A tryptophan stood out at this site, in a loop near a helix carrying two neighbouring arginines. It belonged to our target, a probable branched-chain-amino-acid aminotransferase from a Rhodospirillaceae bacterium.

Here is the target sequence: MSTARYSMLSQVDDWSSGAAWVDGKFVPAGLAAVSVFDWGFTRSDVTYDVVHVWRGQFFRLADHISRFRRSVAGLRMELRLSDIELSEILHGCVRRSGLRDAYVAMILTRGEPNPKWPKRLPSAFKGSNKLVC

And here is the 78-residue minibinder we began with: MRRKVVELKNDEELKELKEAIKEEAGVDFSKPVPPYYNNPLLKPTAYLMILPDGSRARLNIFKENDGSYVVTIIFLDD

The two are predicted to dock like this:
């Protein structure tokens, strides 16, 4: 993105609802989406784990990642990210959100049956219990 | 609070963004302010900005592990 014509004074605030990571990209939470044909939506073939963040510190992140992986394995799905990569994604969401206090979700769905679309991507952060300071 | 996020690929893009910000707002990149976060993995280099209308904003520059940057602007006087 070129910054030569970019105005920092614009009042448009695309990230006010928080941040998410979906399809390999960070996006504003309001733009995060999965297909309605994803089996996570149509068949509830999905698992998740939620981590509390307070003042930017994740509470027991390693334990939550371990529990998430056990849930993924129990559904016979595969998460192709290392713990370090997953942690980096979660921290990336917090950085972009600007929030000190939040709930961050790790979500894995079975995916969409069409072979043209990615299957079982980690999806969106949802900060429904964000504290407004 | 309203915020903007800018993702930058490398040091050169960060340099260009800093130059653009200096033309539009009051900021001193030699005088960082204390970090906004308590997590060393999140600690940005932070600055206070004064916008032309006199309002304040916090500028956070995060360096990513791959050499890219995330820059956030948090508008403080909403």
């Amino acid at each position: 993105m070129s910054t030569a014509r970019y105005s920092m004074l614009s009042q448009v605030d695309d990230w006010s609802s928080g941040a998410a990571w979906v399809d390999g990209k960070f996006v504003p939470a309001g733009l995060a989406a999965v297909s309605v044909f994803d089996w996570g939506f149509t068949r509830s073939d999905v698992t998740y784990d939620v981590v509390h963040v307070w003042r930017g510190q994740f509470f027991r992140l390693a334990d939550h990642i371990s529990r998430f992986r056990r849930s993924v394995a129990g559904l016979r799905m595969e998460l192709r990210l290392s713990d370090i990569e997953l942690s980096e994604i979660l921290h990336g969401c917090v950085r972009r959100s600007g929030l000190r206090d939040a709930y961050v979700a790790m979500i894995l769905t079975r995916g969409e049956p069409n072979p043209k679309w990615p299957k079982r991507l980690p999806s969106a952060f949802k900060g429904s219990n964000k504290l407004v300071c | 609070m309203r915020r903007k996020v800018v993702e930058l690929k490398n040091d050169e893009e960060l340099k260009e963004l800093k130059e653009a910000i200096k033309e539009e707002a009051g900021v001193d990149f030699s005088k960082p302010v204390p970090p906004y976060y308590n997590n060393p993995l999140l600690k940005p280099t932070a600055y206070l900005m004064i916008l032309p209308d006199g309002s304040r904003a916090r500028l956070n520059i995060f360096k990513e592990n791959d050499g890219s940057y995330v820059v956030t602007i948090i508008f403080l006087d909403d």

Every structure came from a model, and every effect on binding was predicted from those modelled interfaces rather than measured. The starting design was our first running best.

## Mutant 1

Glu7Asp, Glu16Thr and Tyr37Leu together were expected to make a weaker binder. The binder's strand residue Glu7 had formed a salt bridge with target Arg96, and its loop residue Tyr37 had rested against target Arg100. Glu16, in the helix, had no lasting contact. The mutant could not be placed reliably, so its new contacts were unknown.

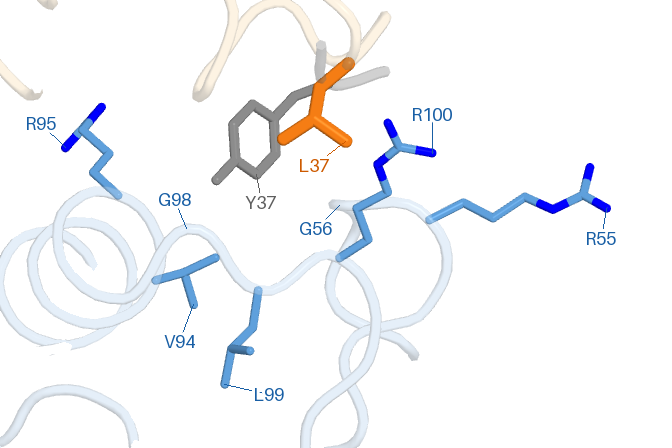
Tyr37Leu near target Leu99 and Arg100, with the old side chain gray, the new one orange and target residues blue. The close-ups each come from a single predicted structure, whose polar contacts are dashed; the text goes by what most predictions agree on, which may be fewer bonds.

## Mutant 2

With Glu64Arg, we expected a much weaker binder than the running best. Glu64, on the binder's third strand, had paired with target Arg95. No dependable pose emerged, but the edit presumably turned attraction into repulsion between positive charges.

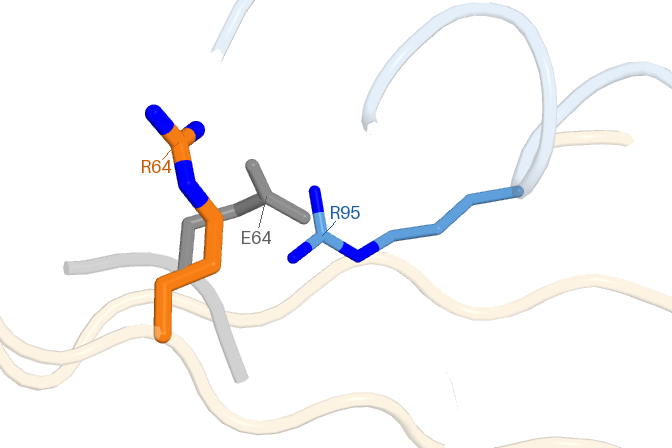
Glu64Arg beside target Arg95.

## Mutant 3

Glu7Tyr was also expected to be a far weaker binder. Its placement was uncertain, but a neutral aromatic side chain could not have replaced the salt bridge to target Arg96.

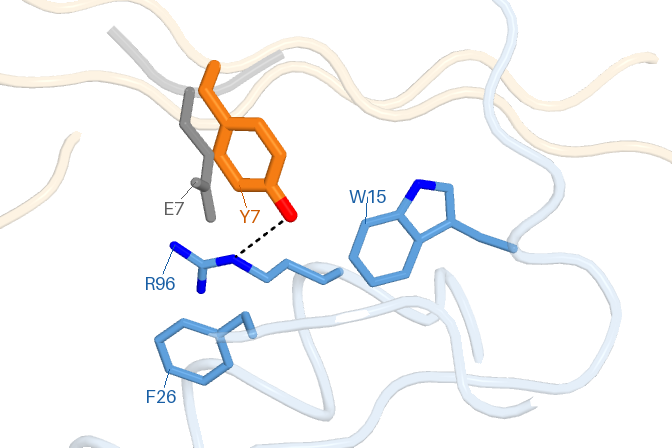
Glu7Tyr with target Trp15, Phe26 and Arg96.

## Mutant 4

Leu17Ile, Leu41Tyr and Leu42Tyr gave what was expected to be a much weaker binder. The binder's helical Leu17 had touched target Met8. In its loop, Leu41 had lain against target His91, and Leu42 against Gly56, His91, Val94 and Arg95. The tyrosines may have crowded this patch, though without a trustworthy pose or separate edits, that remained a guess.

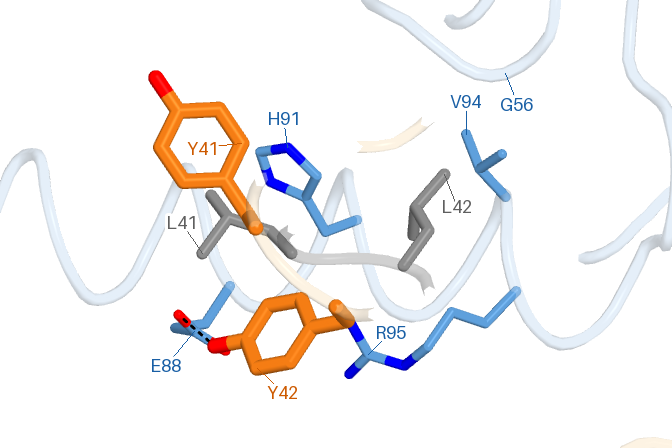
Leu42Tyr and Leu41Tyr near target Gly56, His91, Val94 and Arg95.

## Mutant 5

Next came Val5Phe, Ala20Glu and Tyr36Glu, expected to yield a weaker binder. Val5, on the binder's first strand, had nestled against target Trp15 and Arg96, while loop residue Tyr36 had met target Arg100. Helical Ala20 had no regular partner. The pose was unresolved, and extra bulk at position 5 was only one possible cause.

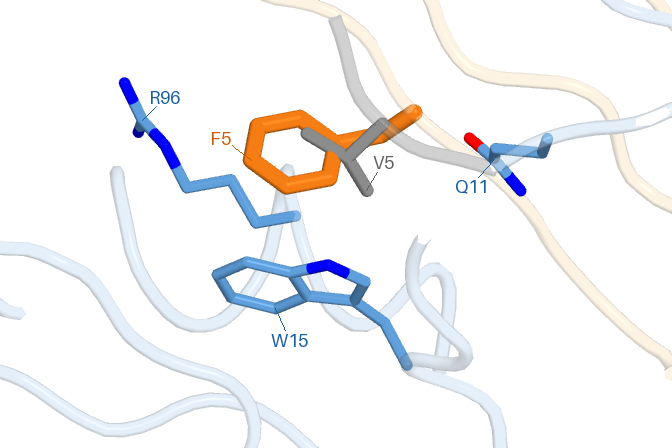
Val5Phe with target Gln11, Trp15 and Arg96.

## Mutant 6

Combining Ile21Trp, Leu41Ser and Glu64Tyr left us expecting a far weaker binder. Ile21, in the binder's helix, had contacted target Met8. No reliable complex emerged, but serine offered less surface to target His91, and tyrosine removed the charge facing target Arg95.

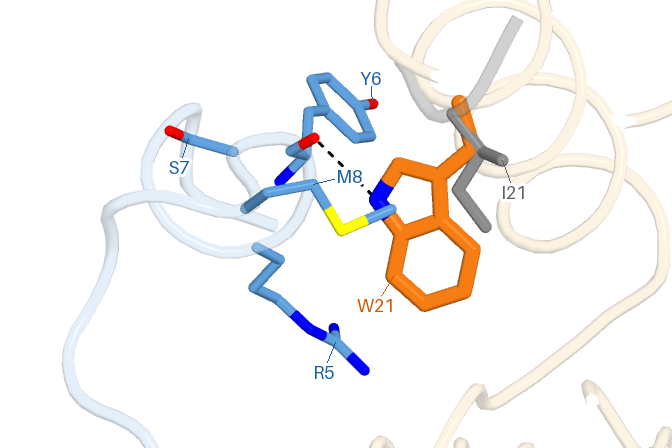
Ile21Trp near target Tyr6, Ser7 and Met8.

## Mutant 7

The mutant carrying Glu13Pro, Asn38Tyr and Asn39Lys was expected to be a much weaker binder. In the binder's loop, Asn38 had made a backbone hydrogen bond with target Arg55, and Asn39 had hydrogen-bonded to target His91 and the Gly56 backbone. Glu13 had no consistent contact, though proline could have disturbed its helix. An uncertain pose left these explanations unseparated.

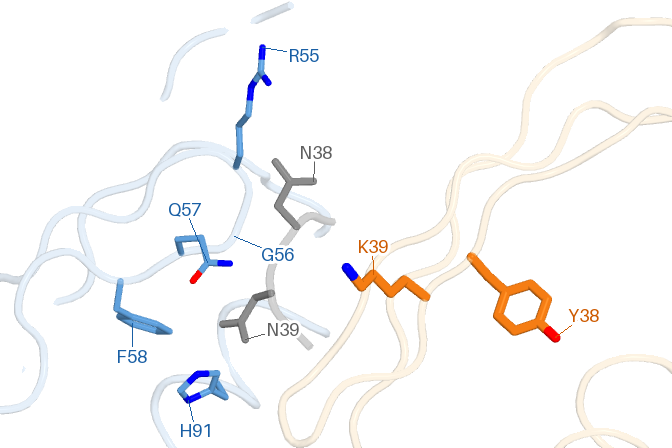
Asn39Lys and Asn38Tyr, overlaid on the earlier design's pose, near target Arg55, Gly56 and His91.

## Mutant 8

Phe62Pro lowered the prediction sharply: we expected a far weaker binder. The binder's Phe62 had leaned on target Arg95 from the third strand. The new arrangement was unclear, but proline removed the ring and, lacking a backbone amide hydrogen, probably disrupted the sheet.

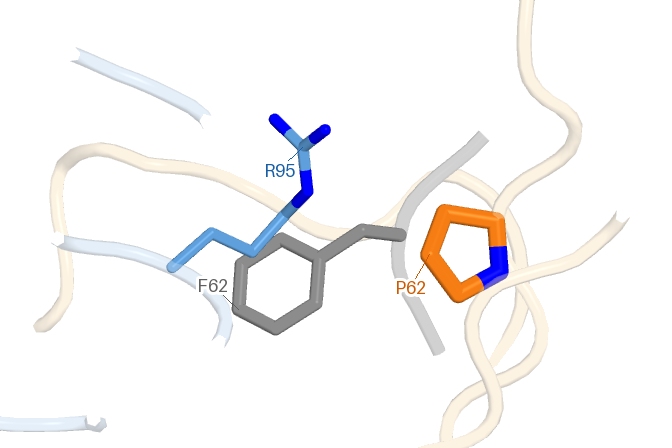
Phe62Pro beside target Arg95.

## Mutant 9

On its own, Glu7Asp was expected to be a weaker binder, so this edit could have accounted for the first mutant's decline. Aspartate kept the charge but was one carbon shorter. Although no firm pose confirmed it, reaching target Arg96 seemed to require length as well as charge.

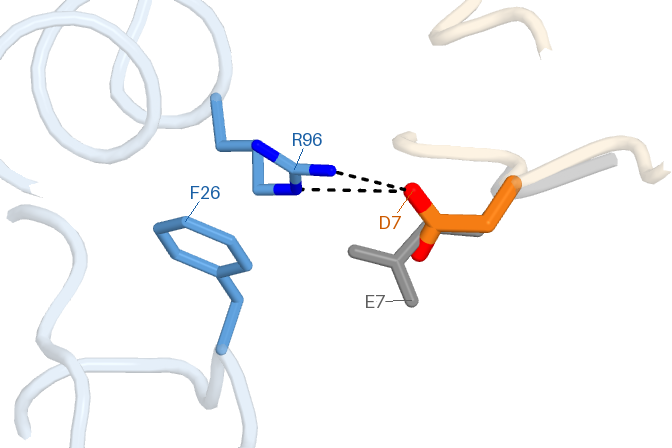
Glu7Asp with target Phe26 and Arg96.

## Mutant 10

From Ala20His, Asn39Leu and Glu64Trp came another mutant expected to be a much weaker binder. Leucine lacked the amide that binder Asn39 had offered target Gly56 and His91, and tryptophan lacked the charge for target Arg95. Either could have mattered, but the model settled on no convincing placement.

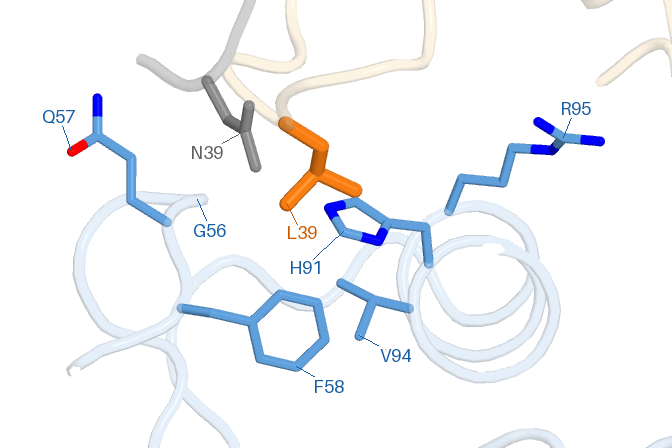
Asn39Leu near target Gly56, His91 and Val94.

## Mutant 11

For Asn38Thr, the expectation was a weaker binder. The binder's Asn38 had both touched target Arg55 and bonded to it through the backbone. The new pose was doubtful, but branched threonine may have suited the loop's shape less well.

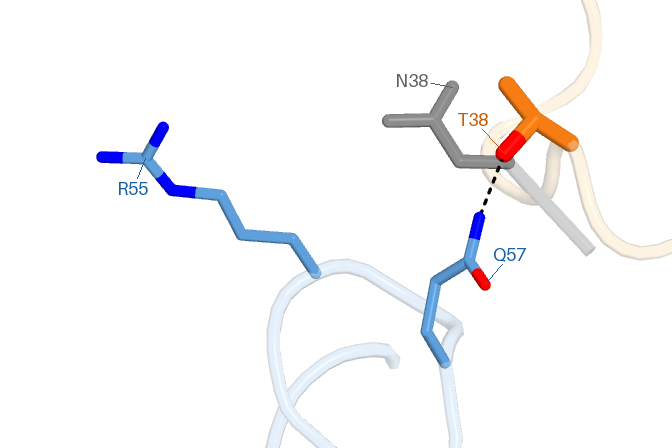
Asn38Thr with target Arg55 and Gln57.

## Mutant 12

Glu24Met was expected to make a weaker binder. From the binder's helix, Glu24 had hydrogen-bonded to the backbone of target Met8. Methionine was a poor substitute for that acceptor, a plausible explanation even without a reliable pose.

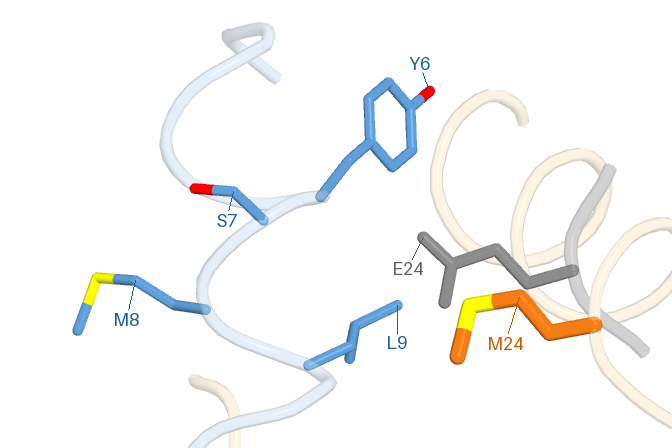
Glu24Met near target Ser7, Met8 and Leu9.

## Mutant 13

Thr72Val was expected to be a far stronger binder and became the running best. On the binder's fourth strand, old and new side chains alike only grazed target Arg95 and Arg96. Elsewhere, binder Tyr36 and Tyr37 gained hydrogen bonds to the backbones of target Gly98 and Leu99, while Ile21 and Ile73 lost touch with target Met8. The local contacts did not explain so large a gain, though swapping a hydroxyl for a methyl may have steadied the sheet.

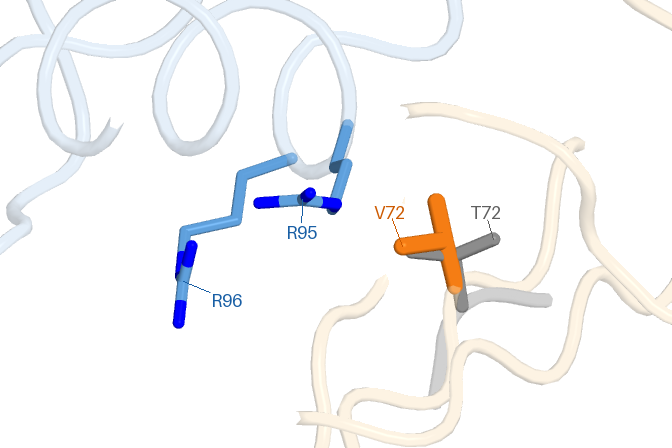
Thr72Val beside target Arg95 and Arg96.

## Mutant 14

Val5Ala, added to that design, was expected to give a stronger binder and was carried forward. Alanine gave up valine's contact with target Arg96, kept Trp15, and gained a backbone hydrogen bond with Asp13. The binder's Arg3 also formed one with target Ser16, although Tyr36 lost its bond to Gly98. The smaller side chain apparently let the strand settle closer to the target loop.

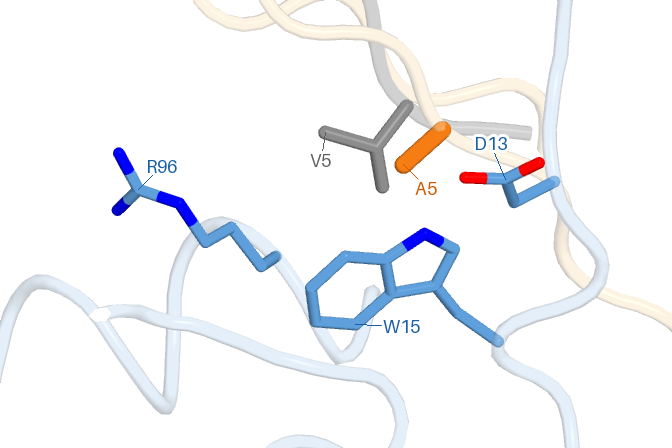
Val5Ala with target Asp13, Trp15 and Arg96.

## Mutant 15

With Ile21Leu, Tyr36Gln and Leu42Ile, we expected a stronger binder again, and all three joined the running best. Binder position 21 shifted from target Met8 to Leu9. Gln36 still lay against target Arg100, without the former backbone hydrogen bond, and Ile42 kept leucine's partners. The binder's Leu17 and Ala20 picked up Met8, and Glu24 bonded to the Leu9 backbone. The helix may have seated better, but no single edit could be credited.

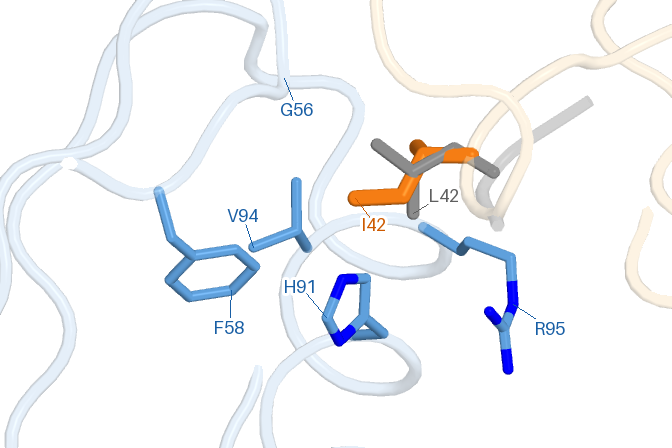
Leu42Ile near target Gly56, His91, Val94 and Arg95.

## Mutant 16

Ala5Gly was expected to be a much weaker binder than the running best. Glycine retained the backbone bond to target Asp13 but lost contact with Trp15. Binder Arg3 gained contacts with that tryptophan, while Lys4 and Val6 lost interactions with target Leu9, Val12 and Asp13. Alanine's methyl probably both met the ring and kept the strand orderly.

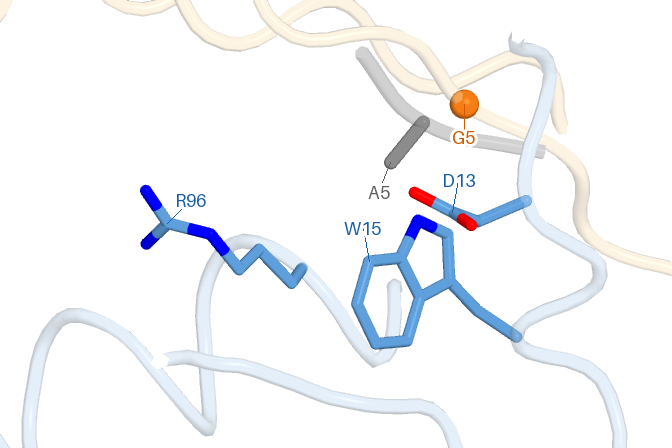
Ala5Gly with target Asp13, Trp15 and Arg96.

## Mutant 17

Arg2Lys, Glu23Lys and Tyr37Met were together expected to produce a weaker binder. Binder position 2 only brushed the target before and after, and position 23 had no persistent contact. Met37 kept tyrosine's contact with target Arg100 but lost Leu99, and neighbouring Asn38 lost its backbone bond to target Gln57. A looser loop was plausible, though the added positive charge might also have contributed.

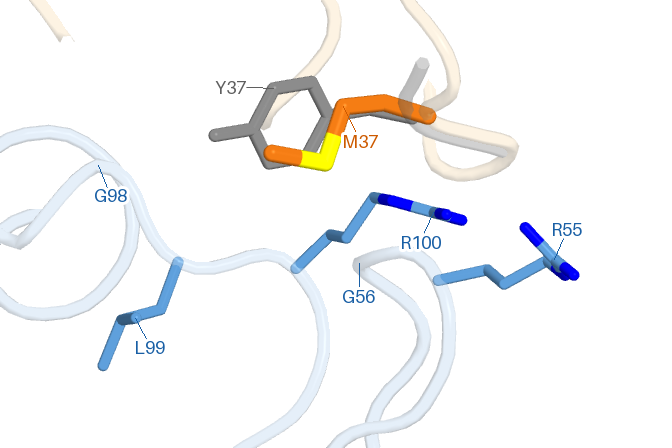
Tyr37Met near target Gly98, Leu99 and Arg100.

## What this target asked for

The best design overall was mutant 15, carrying Val5Ala, Ile21Leu, Tyr36Gln, Leu42Ile and Thr72Val. It had a confidently modelled interface and was expected to be a far stronger binder than the start.

Here is its sequence: MRRKAVELKNDEELKELKEALKEEAGVDFSKPVPPQYNNPLIKPTAYLMILPDGSRARLNIFKENDGSYVVVIIFLDD

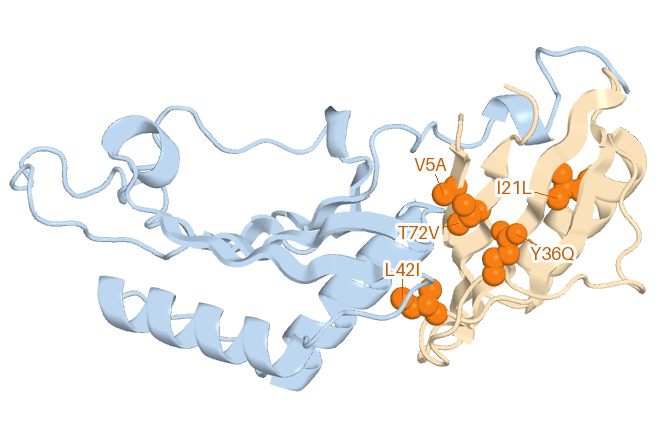
The final complex, with the target pale blue, the binder pale orange and side chains that differ from the start as orange spheres.

The predictions favored glutamates at binder positions 7 and 64, facing target Arg96 and Arg95, supported by Phe62 and a nonpolar Val72. Beside target Trp15, they preferred alanine at position 5, seemingly small enough for backbone pairing with Asp13 yet large enough to reach the ring.

In the binder's loop they favored Asn38 against target Arg55. The best design also kept Tyr37 against Leu99 and Arg100, the polar Asn39 at Gly56 and His91, and aliphatic residues at 41 and 42 along the target helix, though these positions changed only in combination. The binder's helix met target Met8 and Leu9 with nonpolar side chains, and glutamate was preferred at 24 for hydrogen bonding to their backbone.

The predictions argued against shortening Glu7, removing or reversing the charges facing the arginines, and putting glycine at 5 or proline at 62. Less directly, they also discouraged bulky aromatics at 5, 21, 41 and 42.